# Designing an antibody Fv against a 6-phosphogluconate dehydrogenase domain

The target is a bacterial 6-phosphogluconate dehydrogenase NADP-binding domain-containing protein.

Target sequence (residues unprefixed): MAEEIAFLGLGSMGAAMATNLLKAGFPLTVYNRTASKAEPLRQQGATVAATPVEAVREATVVFTMVTDDKALEELLAPRAF

Starting Fv (heavy chain H: and light chain L:, each numbered sequentially): VH: QVQLVQSGAEVKKPGSSVKVSCKASGGRISILAISWVRQAPGQGLEWMGWIFSLMDITNYAQKFQGRVIITADESSNTAYMELNSLKSEDTAVYYCAKHRVPVINFGGGIHPYAMDIWGQGTMVTVSS VL: DIVLTQTPLSLPVSLGDQASISCRSSQSLLDSNGNNYLHWYLQKPGQSPKLLIYKASNRASGVPDRFSGSGSGTDFTLKISRVEAEDLGVYFCSQDFGSSPITFGAGTKLELK

In silico complex, binder last:
């Protein structure tokens, strides 16, 4: 599959945007530091990654919606890119 | 794997326009960040602009602002670069290229980096 | 615009030689996450450019380990440990730091003596 979107950060705004991508037919892998927030997206068809590195491994594009500076730094510096 | 196939060579007169196509396969154009880069004969590489059409974002090099239009059509999975008011100095090979995994931070913009898949190039010759 | 200055512009070699190409940036390409947005491409005669090294030191897929990139900030180096015939061509560095326009170095032609 060539259409792999990674979506990192599933607060209320992030979850809504991820849902819209799923509805538009994009394969989506999601990650959130609080794993329980990813479960509604899994139920809608998303793949849930356990780590940011796993989430971006096959990604064509990475969306981020995080407010924690530490989490953002970890996402933007992963060696997986 | 993504592949980019460009339209064929063109010969144009000064003052006219050219529209070069870049058809993607193995991936959906709307989630690819695509740049256009040109190379005049015997010269180096010159970036013209890029598009990320899922979010309707384009960015043009200042030199080409007002003369270049970069678009994408999801139904044909094709990006386009149109260059208007052609001059002899516009004679070049025009490349489309996809960037490696762009990161879109909402509130911080898009940052595509490194071009890892390139089209085969399209020679555009501008002569009277 | 960020200016990239490559040296040398022409690098004559014999097969089996080490080769070293420098790229100097007019401003730092290092972001707050420790990434250097400097990349290296090889363009063989009659071909499109191909990505060799991204973010200063990471080899692109399929690139032999005789290619290595190093440097940070403003000074970067591409090294080829043993030049092979397939390595001949023009090497470009490129930057895409921040919101500045993407720019390229002028190129270094690696050619046989």
């Amino acid at each position: 599959m060539a259409e792999e979107i990674a979506f990192l950060g599933l607060g209320s705004m992030g979850a809504a945007m991820a849902t819209n991508l799923l509805k538009a037919g994009f394969p989506l892998t999601v990650y959130n530091r609080t794993a329980s927030k990813a479960e509604p997206l899994r139920q809608q068809g998303a793949t849930v990654a356990a780590t940011p590195v796993e989430a971006v491994r096959e990604a064509t594009v990475v969306f981020t919606m995080v407010t924690d500076d530490k989490a953002l730094e970890e996402l933007l510096a992963p060696r997986a890119f | 794997q993504v592949q980019l196939v460009q339209s064929g060579a063109e010969v144009k007169k000064p003052g006219s326009s050219v529209k070069v196509s870049c058809k993607a396969s193995g991936g959906r154009i709307s989630i690819l960040a695509i740049s256009w880069v040109r190379q005049a004969p015997g010269q180096g590489l010159e970036w013209m602009g890029w598009i990320f059409s899922l979010m309707d974002i384009t960015n043009y090099a200042q030199k080409f602002q007002g003369r270049v239009i970069i678009t994408a059509d999801e139904s044909s999975n094709t990006a386009y670069m149109e260059l208007n008011s052609l001059k002899s100095e516009d004679t070049a090979v025009y490349y489309c290229a996809k960037h490696r995994v762009p990161v879109i931070n909402f509130g911080g913009g898009i940052h595509p980096y490194a071009m890892d898949i390139w089209g085969q190039g399209t020679m555009v010759t501008v002569s009277s | 615009d960020i200016v990239l200055t490559q040296t040398p512009l022409s690098l004559p070699v014999s097969l089996g030689d080490q080769a070293s190409i420098s790229c100097r940036s007019s401003q730092s390409l290092l972001d707050s996450n420790g990434n250097n947005y400097l990349h290296w491409y090889l363009q063989k005669p009659g071909q499109s450019p191909k990505l060799l090294i991204y973010k200063a030191s990471n080899r692109a897929s399929g690139v032999p380990d005789r290619f290595s990139g190093s440097g940070s900030g403003t000074d970067f180096t591409l090294k080829i440990s043993r030049v092979e015939a397939e390595d001949l061509g023009v090497y470009f560095c490129s930057q895409d730091f921040g919101s500045s326009p993407i720019t390229f170095g002028a190129g270094t032609k690696l050619e046989l003596k």

All structures and binding effects here are computed, not measured, and may be mistaken.

## Round 1

The mutations are methionine in place of H:Gly26, isoleucine in place of H:Arg28 and phenylalanine in place of L:Tyr54. In CDR-H1, H:Gly26 grazes the target's Ala2, and H:Arg28 rests against Glu3 and Phe26. The framework tyrosine has no lasting contact.

The variant is a poorer predicted binder than the starting design, which remains the incumbent. It has no reliable pose, so the cause is unclear.

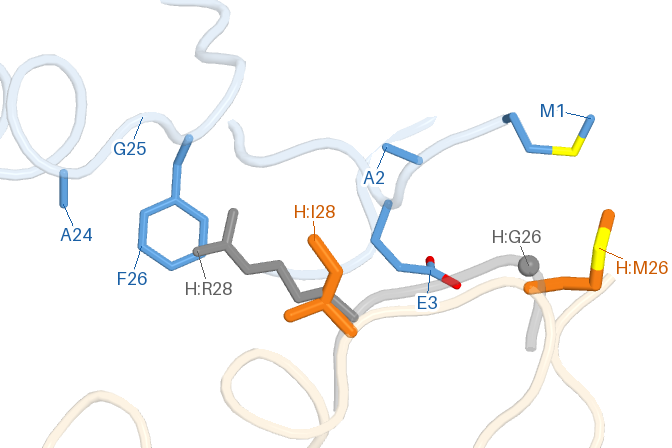
Methionine in place of H:Gly26 and isoleucine in place of H:Arg28 near the target's Ala2, Glu3 and Phe26, with old side chains gray, new ones orange and target residues blue. Only one of the repeated predictions is pictured each time, with dashes for its possible hydrogen bonds; the text goes by what most predictions agree on, which may be fewer bonds.

## Round 2

Aspartate goes in place of H:Ser30, which brushes Phe26, and isoleucine in place of H:Tyr113, which brushes Phe81.

The pair is predicted to be harmless but no improvement, and the incumbent stays. The new pose is uncertain, though such marginal contacts probably offer little to lose.

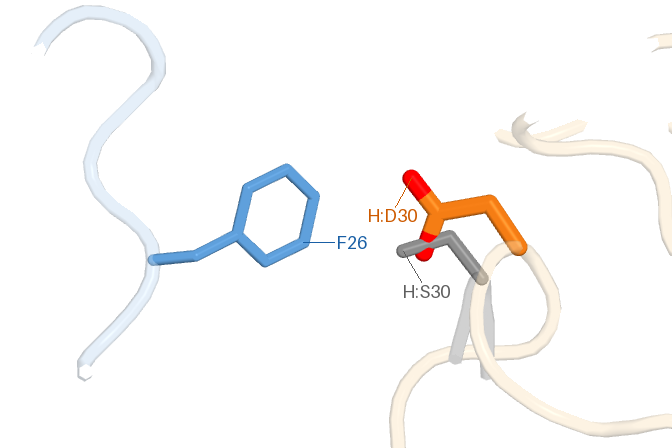
Aspartate in place of H:Ser30, near Phe26.

## Round 3

This round puts tyrosine in place of H:Phe52, which has no consistent contact, and glutamate in place of H:Val101, a CDR-H3 residue lying against Val61.

The variant is predicted to bind more weakly and is dropped. No dependable pose emerges. A charge beside nonpolar Val61 may be costly to strip of water, but the tyrosine could also be responsible.

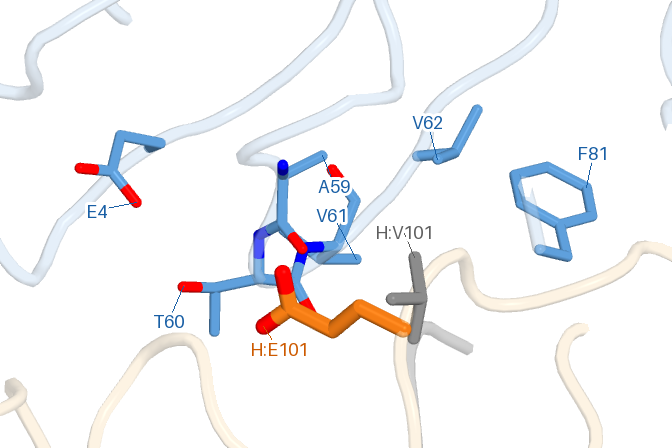
Glutamate in place of H:Val101, laid onto the earlier pose near Glu4, Thr60 and Val61.

## Round 4

Here we have arginine in place of H:Ser30, valine in place of H:Tyr113 and glutamine in place of L:Tyr54. The heavy-chain originals skim Phe26 and Phe81 respectively, while L:Tyr54 holds no contact.

Predicted binding is about unchanged, so the incumbent stands. The pose is unresolved, but H:30 has now accepted either charge, suggesting that it matters little.

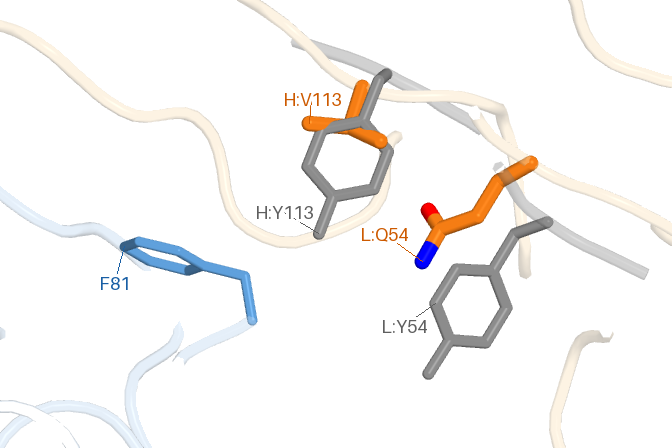
Glutamine in place of L:Tyr54 and valine in place of H:Tyr113, with Phe81.

## Round 5

The variant has phenylalanine in place of H:Leu54, asparagine in place of H:Ile104 and arginine in place of L:Tyr54, which has no regular target partner. H:Leu54 touches Phe63. H:Ile104 lies against Val61 and Phe63 and forms backbone hydrogen bonds with Val62 and Thr64.

The combination is predicted to be harmful and is discarded. Its pose cannot be trusted. Polar asparagine plausibly suits this hydrophobic strand poorly, although its effect is not isolated.

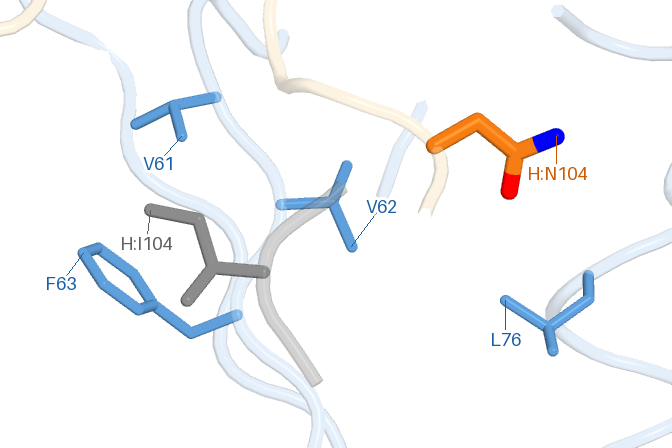
Asparagine in place of H:Ile104, laid onto the earlier pose beside Val61, Val62 and Phe63.

## Round 6

Phenylalanine goes in place of H:Arg100, which has no stable contact, and valine in place of H:Phe106. The ring of H:Phe106 nestles among Phe7, Met17, Phe63 and Met65, and its backbone bonds to Thr64.

The variant is neither a better nor a poorer predicted binder, and is not kept. Neither new residue engages the target, and the pose shifts. H:Pro102 and H:Ile104 lose their bonds to Val62, and H:Ile31 leaves Ile5. H:Leu54 gains contact with Met17 and Asn20, including a hydrogen bond to the latter, which may compensate.

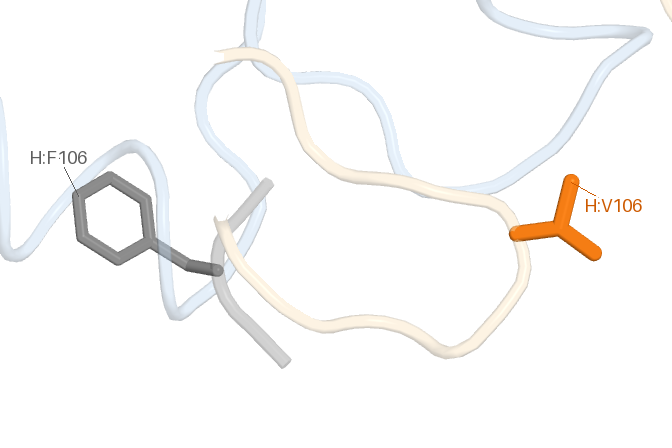
Valine in place of H:Phe106, with the old binder laid onto the new pose and no target residue near enough to draw.

## Round 7

The mutations are lysine in place of H:Arg28, which touches Glu3 and Phe26, and valine in place of H:Ile31, which touches these as well as Ile5 and Val61.

Weaker binding is predicted, and the incumbent stays. No credible pose is available to explain this. Valine may be too short to fill the hydrophobic patch, or lysine may substitute imperfectly for arginine.

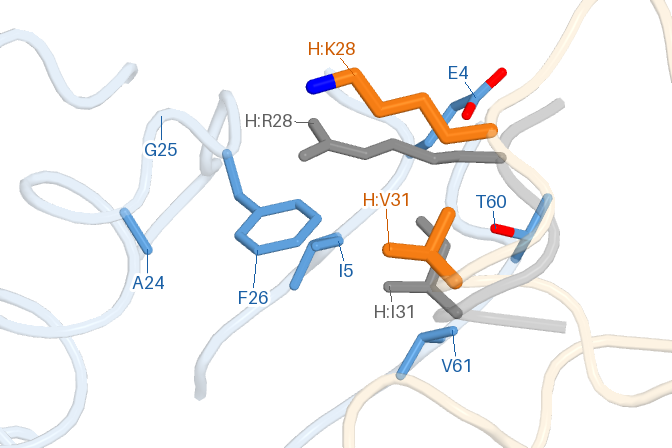
Lysine in place of H:Arg28 and valine in place of H:Ile31, near Ile5, Phe26 and Val61.

## Round 8

Neighbors trade side chains, with isoleucine in place of H:Val103 and valine in place of H:Ile104. H:Val103 meets Leu76 and Phe81, while H:Ile104 meets Val61 and Phe63 and bonds to the strand's backbone.

This is a better predicted binder and becomes the incumbent. H:Ile103 keeps both partners. H:Val104 retains Phe63 and the bonds to Val62 and Thr64 but releases Val61, and H:Asn105 loses a hydrogen bond to Thr64. The contacts alone do not explain the gain. Both residues remain β-branched, which suits an extended backbone, and their sizes may simply fit better this way round.

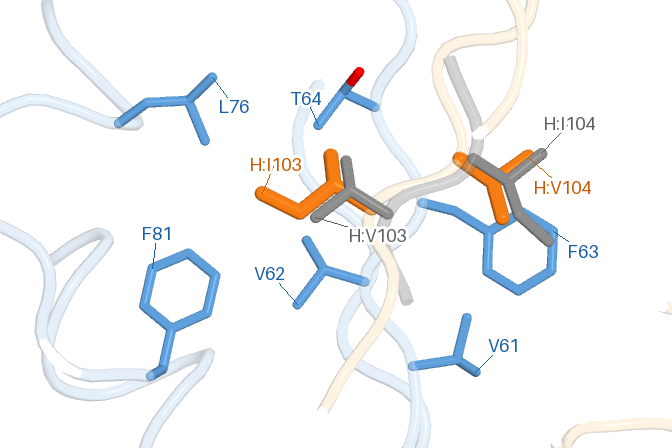
Isoleucine in place of H:Val103 and valine in place of H:Ile104, among Val61, Phe63, Leu76 and Phe81.

## Round 9

CDR-H3 receives isoleucine in place of H:Pro102, tyrosine in place of H:Phe106 and threonine in place of H:His111. The proline touches Val61 and bonds to the Val62 backbone. H:Phe106 now touches Met17 and Met65 and bonds to Thr64, while the histidine has no persistent contact.

The variant is predicted to bind much more tightly, and all three mutations carry forward. H:Ile102 keeps the proline's contacts and adds a backbone bond to Thr60. H:Tyr106 adds Phe63, H:Thr111 stays unengaged, and H:Val101 loses Ala59 and Val61. Unlike proline, isoleucine has a backbone NH to donate, so longer strand pairing is a likely contributor, though no mutation is tested alone.

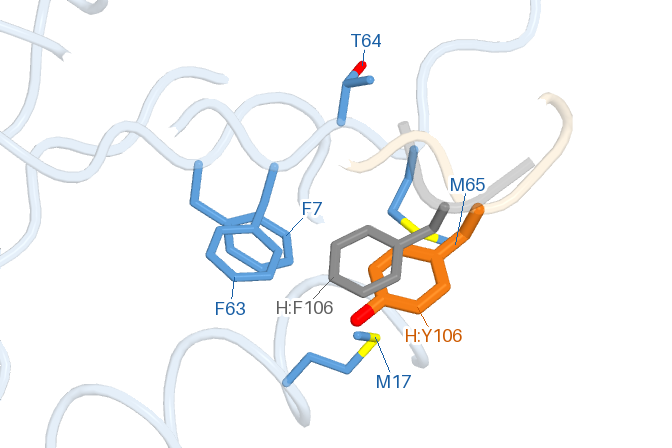
Tyrosine in place of H:Phe106, among Met17, Phe63, Thr64 and Met65.

## Round 10

Proline returns in place of H:Ile102 and valine in place of H:Ile103, along with glycine in place of H:Asp116. H:Ile102 touches Val61 and bonds to Thr60 and Val62, H:Ile103 now rests on Val62, and the aspartate keeps no target contact.

The result is a far poorer predicted binder and is rejected. In a different pose, H:Pro102 only grazes Met65, H:Val103 grazes Thr67, and H:Gly116 is unengaged. Lost strand pairing is a likely cause, though glycine may also loosen the loop's base.

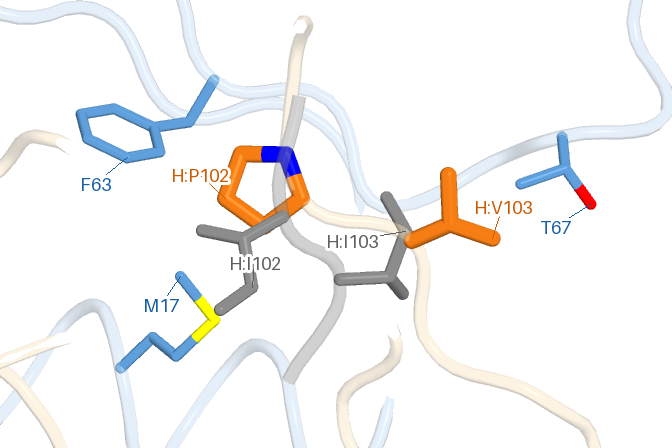
Proline in place of H:Ile102 and valine in place of H:Ile103, with the old binder laid onto the new pose near Met17, Phe63 and Thr67.

## Round 11

Glycine goes in place of H:Arg100, which in this incumbent leans on Phe81, and lysine in place of H:Ile102, which pairs with Thr60 and Val62 and covers Val61.

These mutations are predicted to be very harmful, and neither is kept. The pose is indeterminate. Lysine can still donate a backbone hydrogen bond, so the trouble may be its charge beside Val61, or the missing arginine side chain.

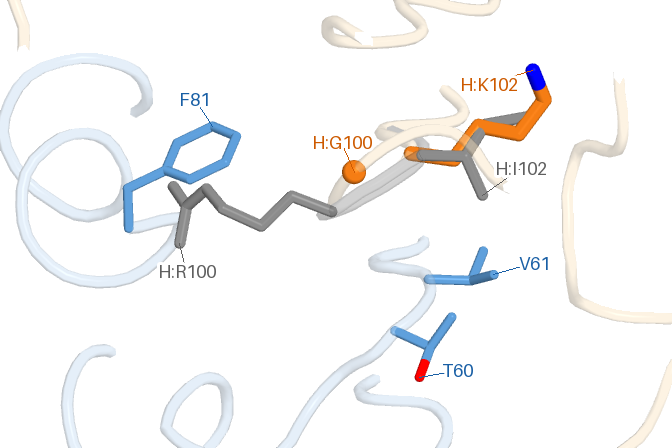
Glycine in place of H:Arg100 and lysine in place of H:Ile102, near Thr60, Val61 and Phe81.

## Round 12

Next come tyrosine in place of H:Phe52, now touching Val61, and lysine in place of H:Arg100, next to Phe81.

The variant is predicted to bind far more weakly, so the incumbent holds. No reliable pose is found. A hydroxyl may be unwelcome near Val61, consistent with round 3. Alternatively, this incumbent may depend on arginine's flat guanidinium group, although the starting design tolerated its loss in round 6.

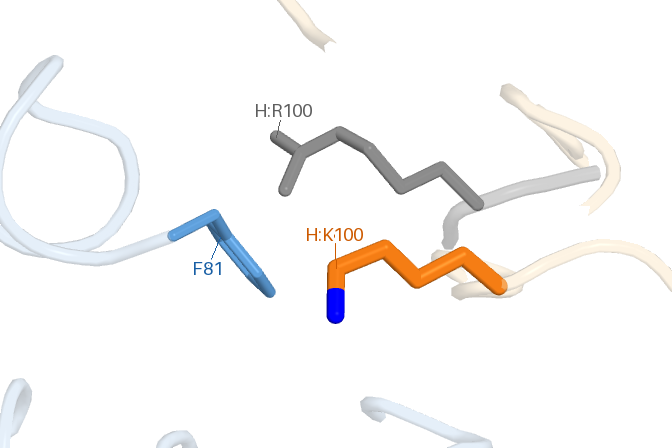
Lysine in place of H:Arg100, beside Phe81.

## Round 13

The mutations are leucine in place of H:Arg28, which touches Phe26, and threonine in place of L:Asn33, a CDR-L1 residue touching Glu73.

Their predicted effect is neutral, and the incumbent stays. H:Leu28 disengages, while L:Thr33 keeps Glu73 and adds Leu76, hydrogen bonding to its backbone. H:Ile31 gains a bond to Thr60, and H:Tyr106 reaches Thr67. Gains and losses may cancel.

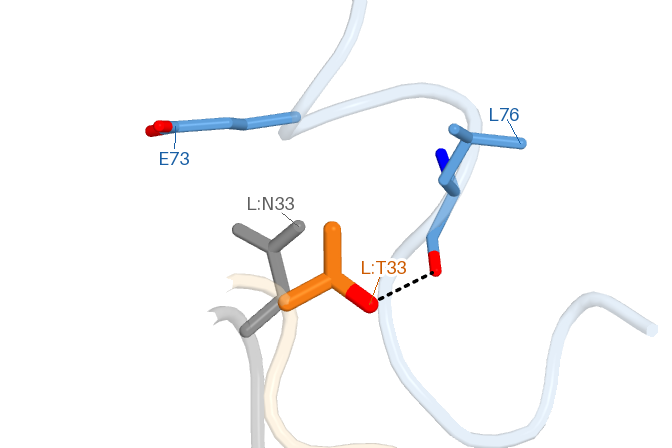
Threonine in place of L:Asn33 near Glu73 and Leu76, with the old binder laid onto the new pose.

## Round 14

Threonine goes in place of H:Val101, now against Thr60 and Phe81, and serine in place of L:Asn35, which skims Ala77.

The changes are predicted to be harmless, without benefit, and are not retained. H:Thr101 lightly touches Ala59, Thr60 and Val62, L:Ser35 brushes Arg79 and Phe81, and H:Tyr106 gains Val66 and Thr67. Threonine preserves valine's branched shape without adding charge, which may explain the tolerance.

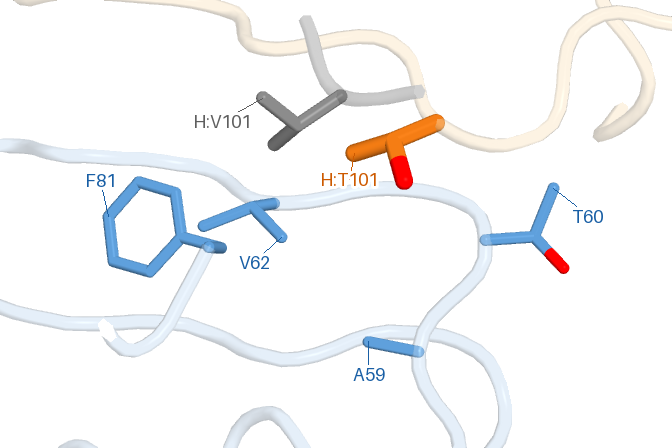
Threonine in place of H:Val101, near Ala59, Thr60, Val62 and Phe81.

## Round 15

CDR-L1 takes tyrosine in place of L:Asp31, which has no lasting contact, and phenylalanine in place of L:Tyr37, which grazes Leu76.

The variant is predicted to bind about as tightly as the incumbent, which remains. L:Tyr31 settles against Leu76, L:Phe37 loses touch, and L:Asn33 bonds to the Leu76 backbone. Extra contact with this helix apparently adds little.

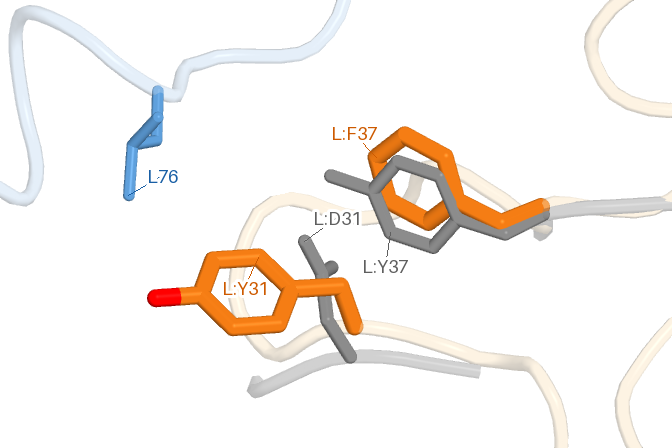
Tyrosine in place of L:Asp31 and phenylalanine in place of L:Tyr37 near Leu76, with the old binder laid onto the new pose.

## Round 16

This round puts phenylalanine in place of H:Gly107, which has no consistent contact, and lysine in place of L:Asn33, which touches Glu73.

The pair is predicted to be helpful and gives a new incumbent. L:Lys33 lies against Leu76, H:Phe107 stays unengaged, and H:Tyr106 gains Val66 and Thr67. Similar contacts arose in neutral rounds, so they do not explain the improvement. Replacing flexible glycine might steady the loop.

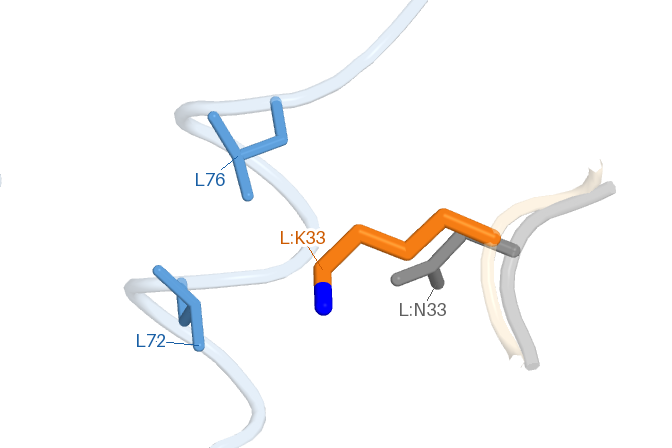
Lysine in place of L:Asn33 near Leu72 and Leu76, with the old binder laid onto the new pose.

## What the target wants

The best design combines the mutations of rounds 8, 9 and 16. It is a far better predicted binder than the start, with a confidently modelled interface.

Final Fv: VH: QVQLVQSGAEVKKPGSSVKVSCKASGGRISILAISWVRQAPGQGLEWMGWIFSLMDITNYAQKFQGRVIITADESSNTAYMELNSLKSEDTAVYYCAKHRVIIVNYFGGITPYAMDIWGQGTMVTVSS VL: DIVLTQTPLSLPVSLGDQASISCRSSQSLLDSKGNNYLHWYLQKPGQSPKLLIYKASNRASGVPDRFSGSGSGTDFTLKISRVEAEDLGVYFCSQDFGSSPITFGAGTKLELK

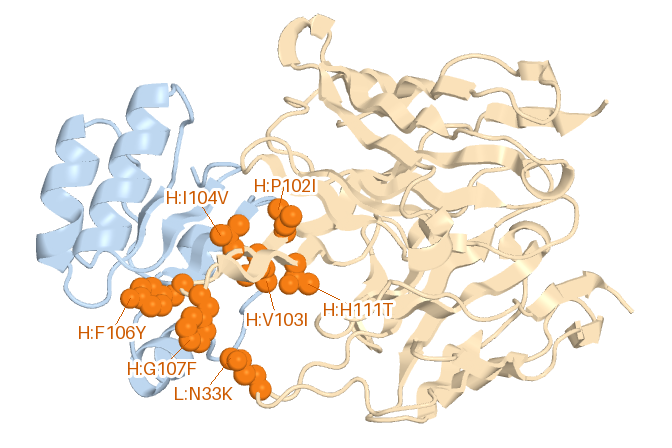
The whole final complex, with the target pale blue, the binder pale orange and side chains that differ from the start as orange spheres.

The predictions favor an extended CDR-H3 paired with the target's strand, with backbone hydrogen bonds from H:102 to Thr60 and Val62, from H:104 to Val62 and Thr64, and from H:106 to Thr64. They favor β-branched hydrophobic side chains along it: H:Ile102 on Val61, H:Ile103 on Phe81, and H:Val104 on Phe63 and Met65. An aromatic H:Tyr106 covers Met13, Met65, Val66 and Thr67, though an earlier design could do without a ring there by shifting its pose.

The surrounding contacts are mostly nonpolar. H:Arg28, H:Ile31 and H:Leu54 gather around Phe26, H:Phe52 meets Val61, and H:Met55 meets Phe63. From the light chain, L:Lys33 touches Leu76 and L:Lys55 bonds to the Phe81 backbone.

The predictions argue against proline or lysine at H:102, glutamate at H:101, asparagine at H:104 and tyrosine at H:52, and against giving up H:Arg100 once it meets Phe81. Each warning comes from mutations made in combination, so none is established individually.